# A nanobody against a bacterial four-helix bundle protein

The starting design is a nanobody that sits against a bacterial four-helix bundle protein, mainly through its CDR2 loop and nearby framework.

Target sequence: MQNNNSKEKIELKRRAYIYALDIINFIDSLDRKDFSIEIISKQLLRSATSIGANIIEAQAGSTKKDFTNFFSYALKSANESKFWLGLLRDSHKADGNKANQLLQETKELSNILGSSILTLKGKRKF

Starting nanobody: QVQLQESGGGLVQAGGSLRLSCAASGSISSSAAWGWYRQAPGKQREFVAISLLDLTFYAGSVKGRFTISRDNAKNTVYLQMNSLEPEDTAVYYCNVEEGGQDYWGQGTQVTVSA

Backbone model:
Amino acid sequence: MQNNNSKEKIELKRRAYIYALDIINFIDSLDRKDFSIEIISKQLLRSATSIGANIIEAQAGSTKKDFTNFFSYALKSANESKFWLGLLRDSHKADGNKANQLLQETKELSNILGSSILTLKGKRKF
Amino acid sequence: QVQLQESGGGLVQAGGSLRLSCAASGSISSSAAWGWYRQAPGKQREFVAISLLDLTFYAGSVKGRFTISRDNAKNTVYLQMNSLEPEDTAVYYCNVEEGGQDYWGQGTQVTVSA
């Protein structure tokens, strides 16, 4: 039963989905005839879309450990995406402002994921 | 400090429904995890459901039958339990996990008769 008078302040699933769409649009704006852009863009697309995919998979789990493991996969994918975005920016193969906007959103997603992992673990270790 | 109080337990026939409530005293962050756990006699406490951000998680044994929900205005979490089975008989505990702190209610008994 939903609370009709309140809204959740953090919409992780929606935010990760929109981020994945923004990554697709960013990659589509690049010159994929450039060999490095082609290879790095494939890696970025896989890792960036895996963030949201792993968040969805977490809800399909049957144990608290399952939820935590899928969030950890999402966090790893976010960290990998930071690396690919950084390479495209620093090699001057992508618009620096656009890459920085995506890097900031990737950082925010990774911060939410890290905090959620700590919350799901509580005080207990794996 | 957060204090949690469960209510809504009781005796119900198999196939029936119950709705558990847990009201929290004090301020709870929007990023806190609200949860339900249960413990049958002679068994270890087991995970039932968690609500975290816009996500919900269920133990495999209750998925499709139980629904967790929150009312942030009332500082309350609910567990709607449908299609109850005798194996659901347990003390049900409310839990809030926030910033490394772990708060538990005193529990409410649910008994499902055949």

All structures and outcomes here are computed predictions, untested by experiment. Numbering is sequential along each chain, not a standard antibody scheme.

In CDR2, Leu55 and Phe57 pack around the target's Gln59 and Phe71, Leu52 meets its Leu120, and Asp54 hydrogen-bonds to the backbone of its Leu12 and Lys13. Glu97 in CDR3 forms a salt bridge with target Lys64. Every substitution is in the nanobody, and each variant is compared with the parent sequence, the best design so far.

## Variant 1

Problem: What do Ser30Ile in CDR1 and Gly99Asp in CDR3 do?

Solution: The pair is predicted to be deleterious, with no reliable pose. In the parent, Ser30 only grazes target Glu8 and Gly99 has no lasting contact, so the contacts do not explain this.

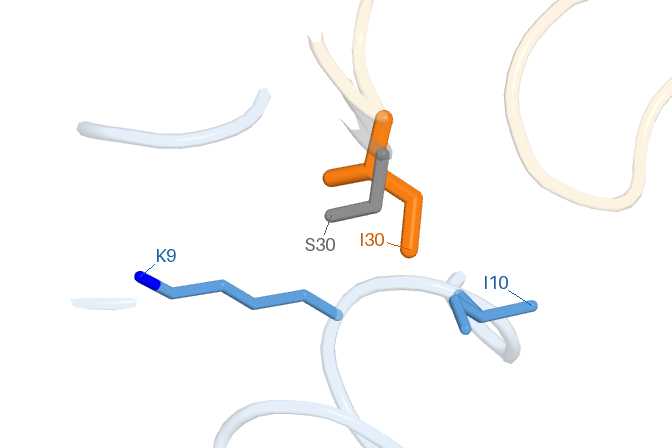
Ser30Ile near target Lys9 and Ile10, with the old side chain gray, the new one orange and target residues blue. Dashes in these pictures mark polar contacts in a single prediction; the text counts only contacts that most of the models share.

## Variant 2

Problem: What if Ser30Ile comes with Glu98Gln in CDR3?

Solution: The variant comes out far behind in the prediction, and its placement is uncertain. Glu98 has no steady partner on the target, so any effect of removing its charge may be indirect.

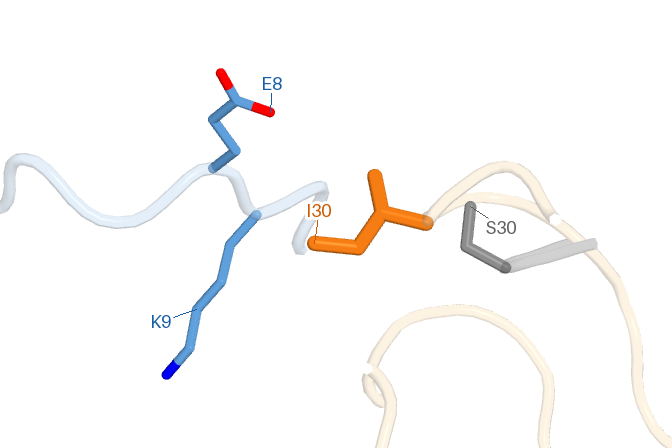
Ser30Ile near target Glu8 and Lys9.

## Variant 3

Problem: How does Ser31Thr in CDR1 fare with Leu53Ile, Asp54Tyr and Leu55Asp in CDR2?

Solution: The prediction is strongly deleterious, without a dependable pose. Aspartate puts a charge where Leu55 packs against target Ile55 and Phe71, while tyrosine removes the carboxylate beside the target's backbone. Either could be costly.

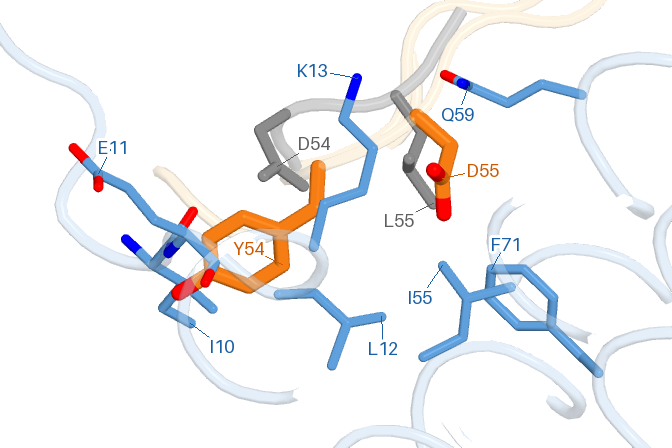
Asp54Tyr and Leu55Asp laid onto the parent's pose, near target Leu12, Lys13, Ile55 and Phe71.

## Variant 4

Problem: What follows from Asp54Ile and Thr56Gln in CDR2?

Solution: This variant falls far behind in the prediction and cannot be placed with confidence. Isoleucine's side chain cannot accept hydrogen bonds from target Leu12 and Lys13. Thr56 bonds to target Gln59 through its backbone, so glutamine's effect is harder to judge.

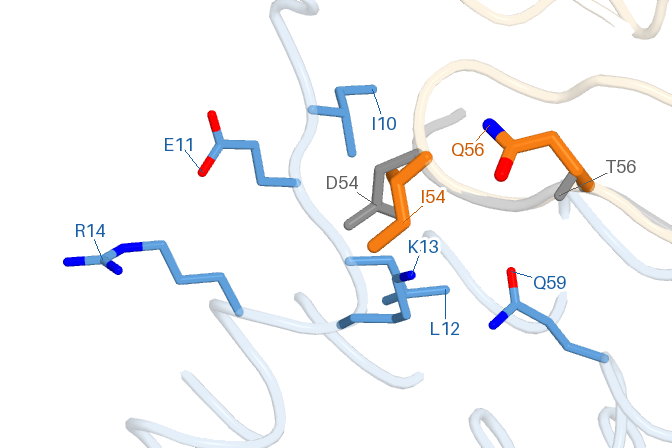
Asp54Ile and Thr56Gln laid onto the parent's pose, near target Leu12, Lys13 and Gln59.

## Variant 5

Problem: What about Ser30Ile with Asp54Glu?

Solution: Together they are predicted to be strongly deleterious, and no trustworthy pose emerges. Glutamate keeps the charge but adds a carbon, which might disturb the backbone bonds in this setting. Its effect cannot be separated from that of Ile30.

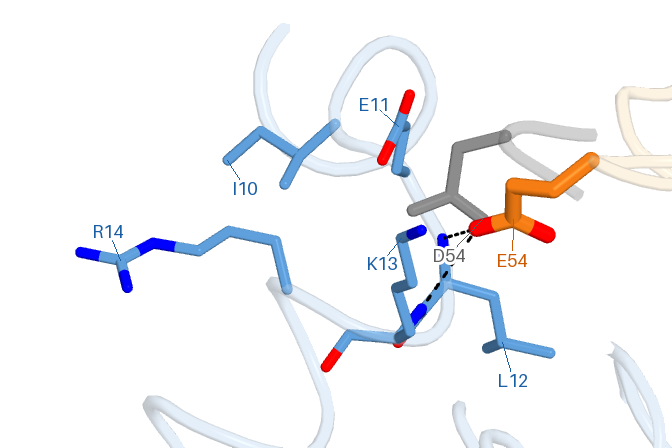
Asp54Glu near target Glu11, Leu12 and Lys13.

## Variant 6

Problem: How does Ser30Ile do alongside Glu97Gln?

Solution: The prediction puts it far behind, with its position unresolved. Neutral glutamine cannot form the salt bridge to target Lys64, a plausible cost, though Ile30 again clouds the comparison.

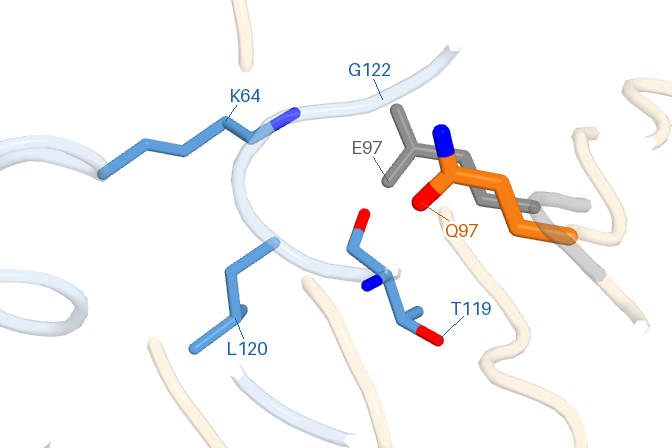
Glu97Gln near target Lys64 and Leu120.

## Variant 7

Problem: What happens with Ser30Ile and Ser31Met in CDR1, plus Asp54Glu and Phe57Ala in CDR2?

Solution: The variant comes out ahead in the prediction and becomes the parent sequence, carrying all four substitutions forward. Ser31 only brushed target Thr119, whereas Met31 packs on the target's Ser115 and Ser116 and makes a backbone hydrogen bond to Thr119. Glu54 keeps the bonds to target Leu12 and Lys13, despite the like charge of target Glu11 nearby. Ile30 has no steady contact.

Ala57 retains only target Phe67 from the old ring's partners, and the nanobody's Leu52 and Leu55 now reach that residue too. Framework Tyr37 loses its bond to target Lys64. Comparison with variant 5 credits Ser31Met, Phe57Ala or both: methionine may add an anchor, while alanine may let CDR2 settle differently.

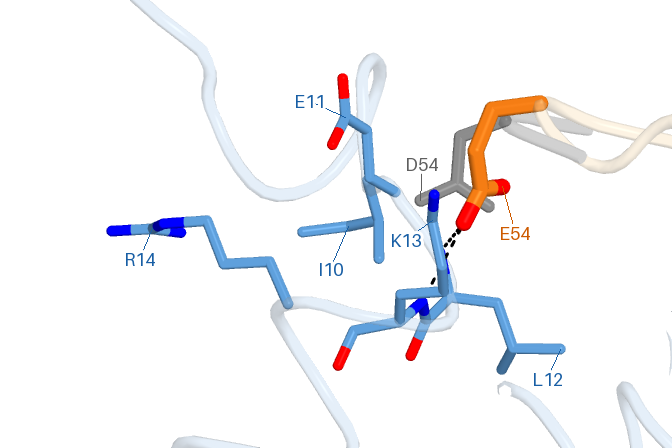
Asp54Glu beside target Glu11, Leu12 and Lys13.

## Variant 8

Problem: What do Ile50Val and Leu55Phe in CDR2 do to this parent?

Solution: They are predicted to be strongly deleterious, leaving no reliable pose. Valine shortens a side chain that packs on target Lys64 and Phe67. Phenylalanine may be too bulky for Leu55's place among the target's Ile55, Gln59, Phe67 and Phe71.

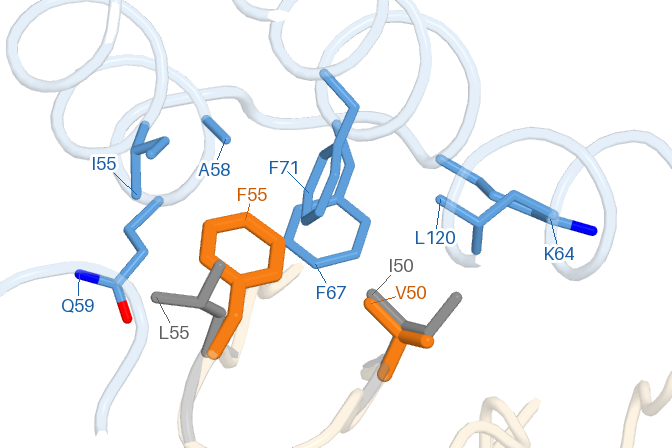
Leu55Phe and Ile50Val laid onto the parent's pose, near target Ile55, Lys64, Phe67 and Phe71.

## Variant 9

Problem: How does Leu55Phe fare with Ala33Leu in CDR1, Thr56Gln in CDR2 and Gly100Tyr in CDR3?

Solution: The variant lands far behind in the prediction, in a different pose. Phe55 leaves leucine's site for target Leu75, Asn111, Gly114 and Leu118, and the bond from residue 56 to target Gln59 disappears. Leu33 meets target Lys121, and Tyr100 bonds to target Asp66. These new contacts apparently do not make up for the old ones.

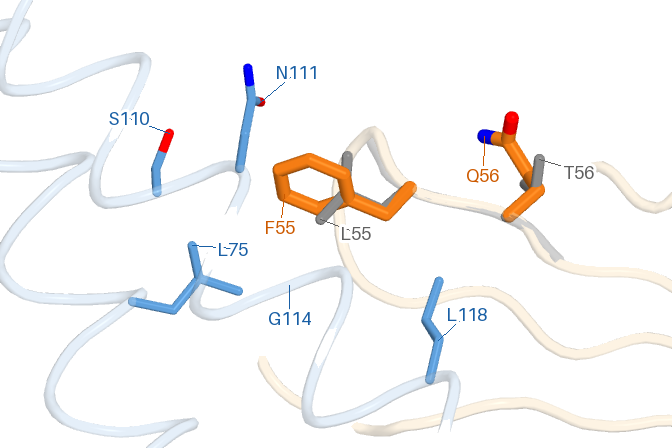
Leu55Phe and Thr56Gln, with the parent laid onto the new pose, near target Leu75, Asn111 and Leu118.

## Variant 10

Problem: What results from Ile50Val, Thr56Gln and Tyr58Arg in CDR2, with Gly100Leu?

Solution: The set is predicted to be deleterious. Val50 keeps target Phe67 but loses Lys64, and Gln56 lacks the backbone bond to target Gln59. Arg58, like the tyrosine, only skims the target. Leu100 gains packing on target Lys123, seemingly too little to compensate.

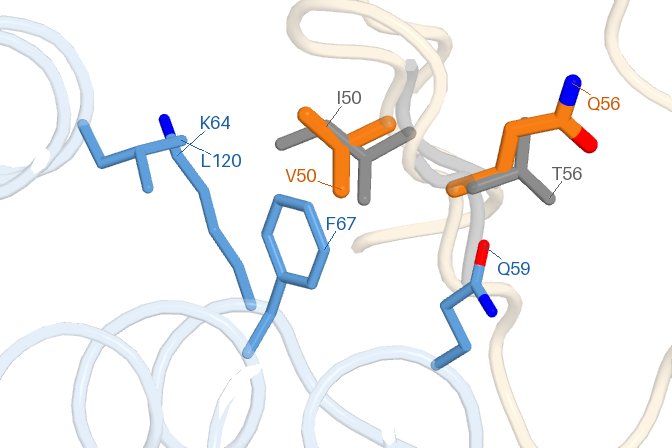
Ile50Val and Thr56Gln near target Gln59, Lys64 and Phe67.

## Variant 11

Problem: What about Ile50Val, Leu52Phe and Leu55Val in CDR2, with Glu97Leu?

Solution: This combination comes out far behind in the prediction, with no dependable placement. Two packing side chains shrink, one grows, and the charge that pairs with target Lys64 vanishes. No single substitution can be blamed.

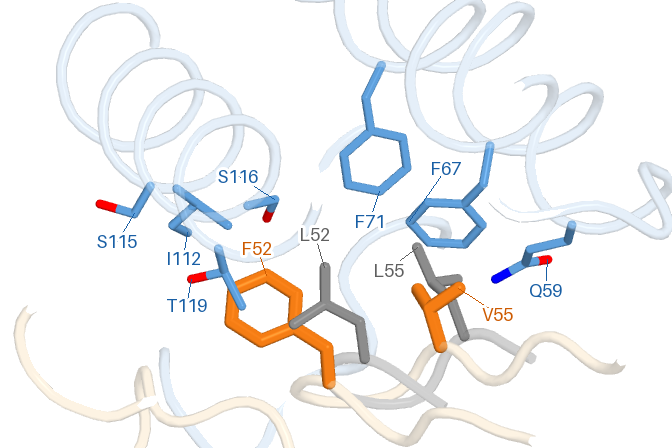
Leu55Val and Leu52Phe near target Phe67, Phe71 and Ser116.

## Variant 12

Problem: How do Leu55Asp, Thr56Gln and Ala59Gly in CDR2 fare with Gly100Thr?

Solution: The predicted effect is strongly deleterious, and the pose is uncertain. The nanobody's Ala59 and Gly100 hardly meet the target. Suspicion falls more on Asp55, since burying a charge beside aromatic rings is usually costly, or on Gln56.

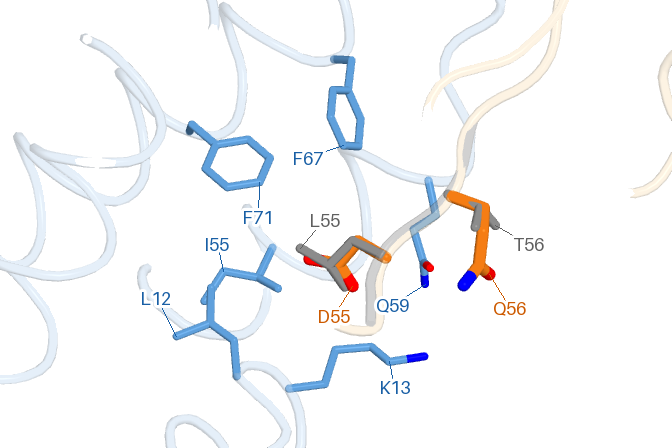
Leu55Asp and Thr56Gln laid onto the parent's pose, near target Ile55, Gln59, Phe67 and Phe71.

## Variant 13

Problem: What follows from Ala33Tyr in CDR1 with Glu54Val, Thr56Tyr and Ala57Met in CDR2?

Solution: The prediction places the variant far behind and yields no convincing pose. Valine removes the carboxylate beside the backbone of target Leu12 and Lys13. The other three substitutions add bulk and may crowd the interface.

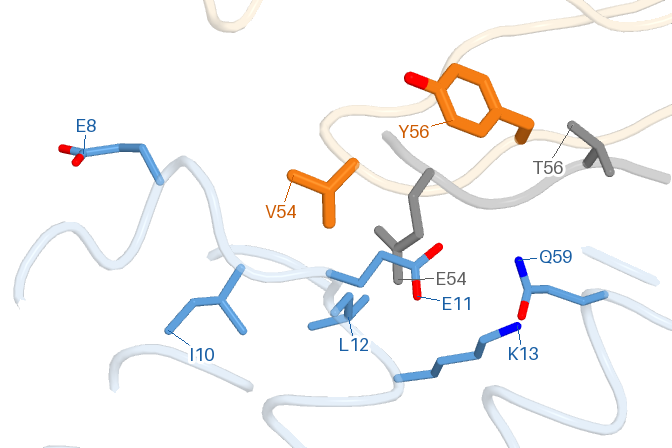
Glu54Val and Thr56Tyr near target Leu12, Lys13 and Gln59.

## Variant 14

Problem: What do Ala32Gly in CDR1 and Leu52Phe in CDR2 do?

Solution: The pair is predicted to be beneficial, and both pass into the new parent sequence. Phe52 keeps leucine's contacts with target Phe67, Ser116 and Leu120 and adds Phe71 and Thr119. Gly32 gives up a faint touch on Thr119, and framework Lys63 loses a bond to target Gly61.

The ring plausibly fills this largely hydrophobic site better, though glycine may also help. Phe52 appeared in variant 11 too, where the accompanying substitutions may have masked any benefit.

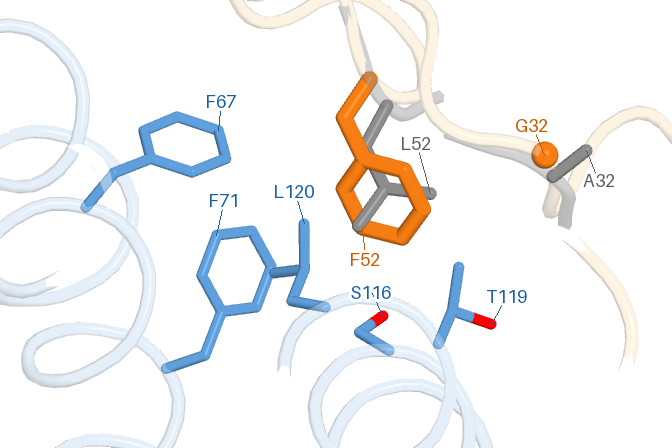
Leu52Phe and Ala32Gly near target Phe67, Phe71, Thr119 and Leu120.

## Variant 15

Problem: How does this parent take Phe52Asp and Ala59His in CDR2?

Solution: The variant trails far behind in the prediction, without a reliable pose. Ala59 only grazes target Ser62, so the likelier cause is a small, charged aspartate replacing the ring among target Phe67, Phe71 and Leu120.

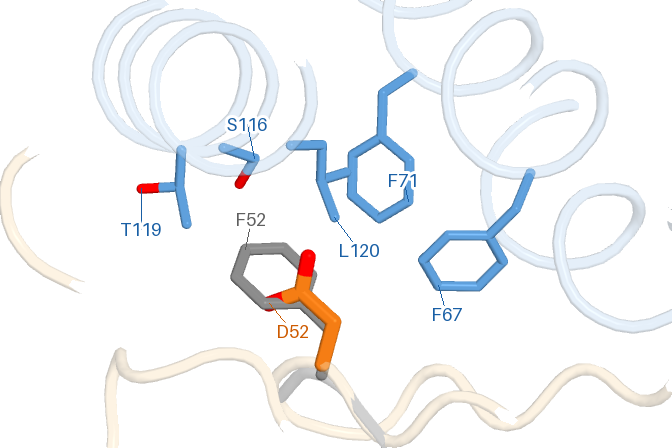
Phe52Asp laid onto the parent's pose, near target Phe67, Phe71 and Leu120.

## Variant 16

Problem: What happens with Ile50Met, Phe52Tyr, Leu55Arg and Glu97Trp?

Solution: These are predicted to be strongly deleterious, and the nanobody's position is unclear. Arginine brings positive charge into a mostly nonpolar site near target Lys13, and tryptophan cannot form the salt bridge to target Lys64. The milder changes at 50 and 52 cannot be judged separately.

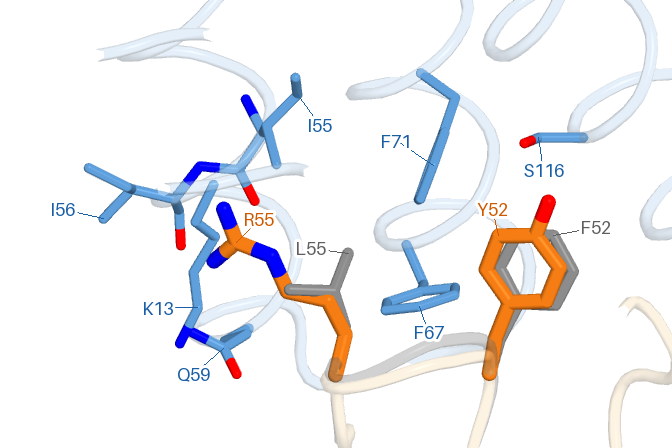
Leu55Arg and Phe52Tyr laid onto the parent's pose, near target Lys13, Ile55, Phe67 and Phe71.

## Variant 17

Problem: What about Met31Thr in CDR1 with Ile50Leu in CDR2?

Solution: The pair comes out far behind in the prediction and cannot be placed reliably. Threonine may be too short to match methionine's packing on target Ser115 and Ser116. Leucine's different branching may also alter the fit against target Lys64 and Phe67.

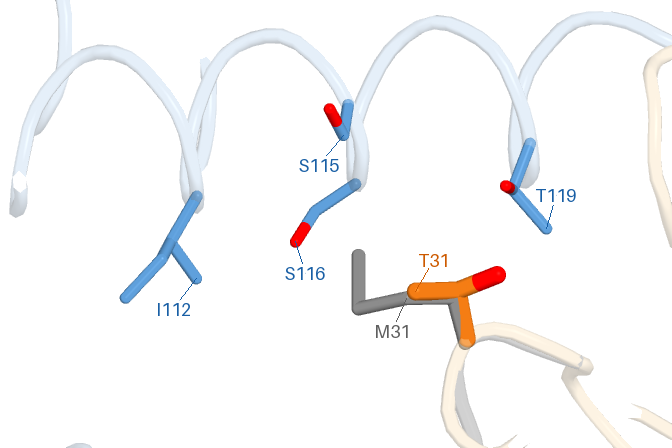
Met31Thr laid onto the parent's pose, near target Ser115, Ser116 and Thr119.

## What this target wants

The best design is variant 14, carrying Ser30Ile, Ser31Met, Ala32Gly, Leu52Phe, Asp54Glu and Phe57Ala. It comes out far ahead of the start in the prediction, with moderate confidence in its interface.

Final nanobody: QVQLQESGGGLVQAGGSLRLSCAASGSISIMGAWGWYRQAPGKQREFVAISFLELTAYAGSVKGRFTISRDNAKNTVYLQMNSLEPEDTAVYYCNVEEGGQDYWGQGTQVTVSA

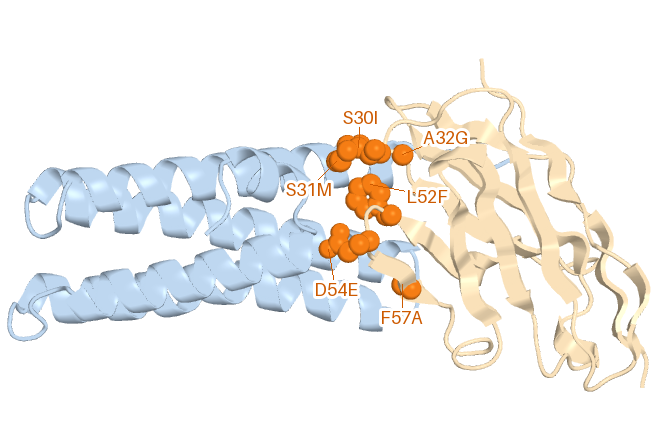
The whole final complex, with the target pale blue, the nanobody pale orange and side chains that differ from the start as orange spheres.

The predictions favor a hydrophobic core around the target's Phe67 and Phe71: phenylalanine at nanobody position 52, leucine at 55 and isoleucine at 50, with a small alanine at 57. Beside it, methionine at 31 lies along the target helix bearing Ser115 and Thr119, and framework Phe47 covers target residues 62 to 64. They also favor two acidic anchors: position 54 for the backbone of target Leu12 and Lys13, and Glu97 for target Lys64.

The predictions argue against charge at 52 or 55, resizing Leu55, replacing Ile50 or Thr56, and removing either acid. Because substitutions always come in groups here, these preferences are inferences about a shared fit, and the same residue can fare differently in different company.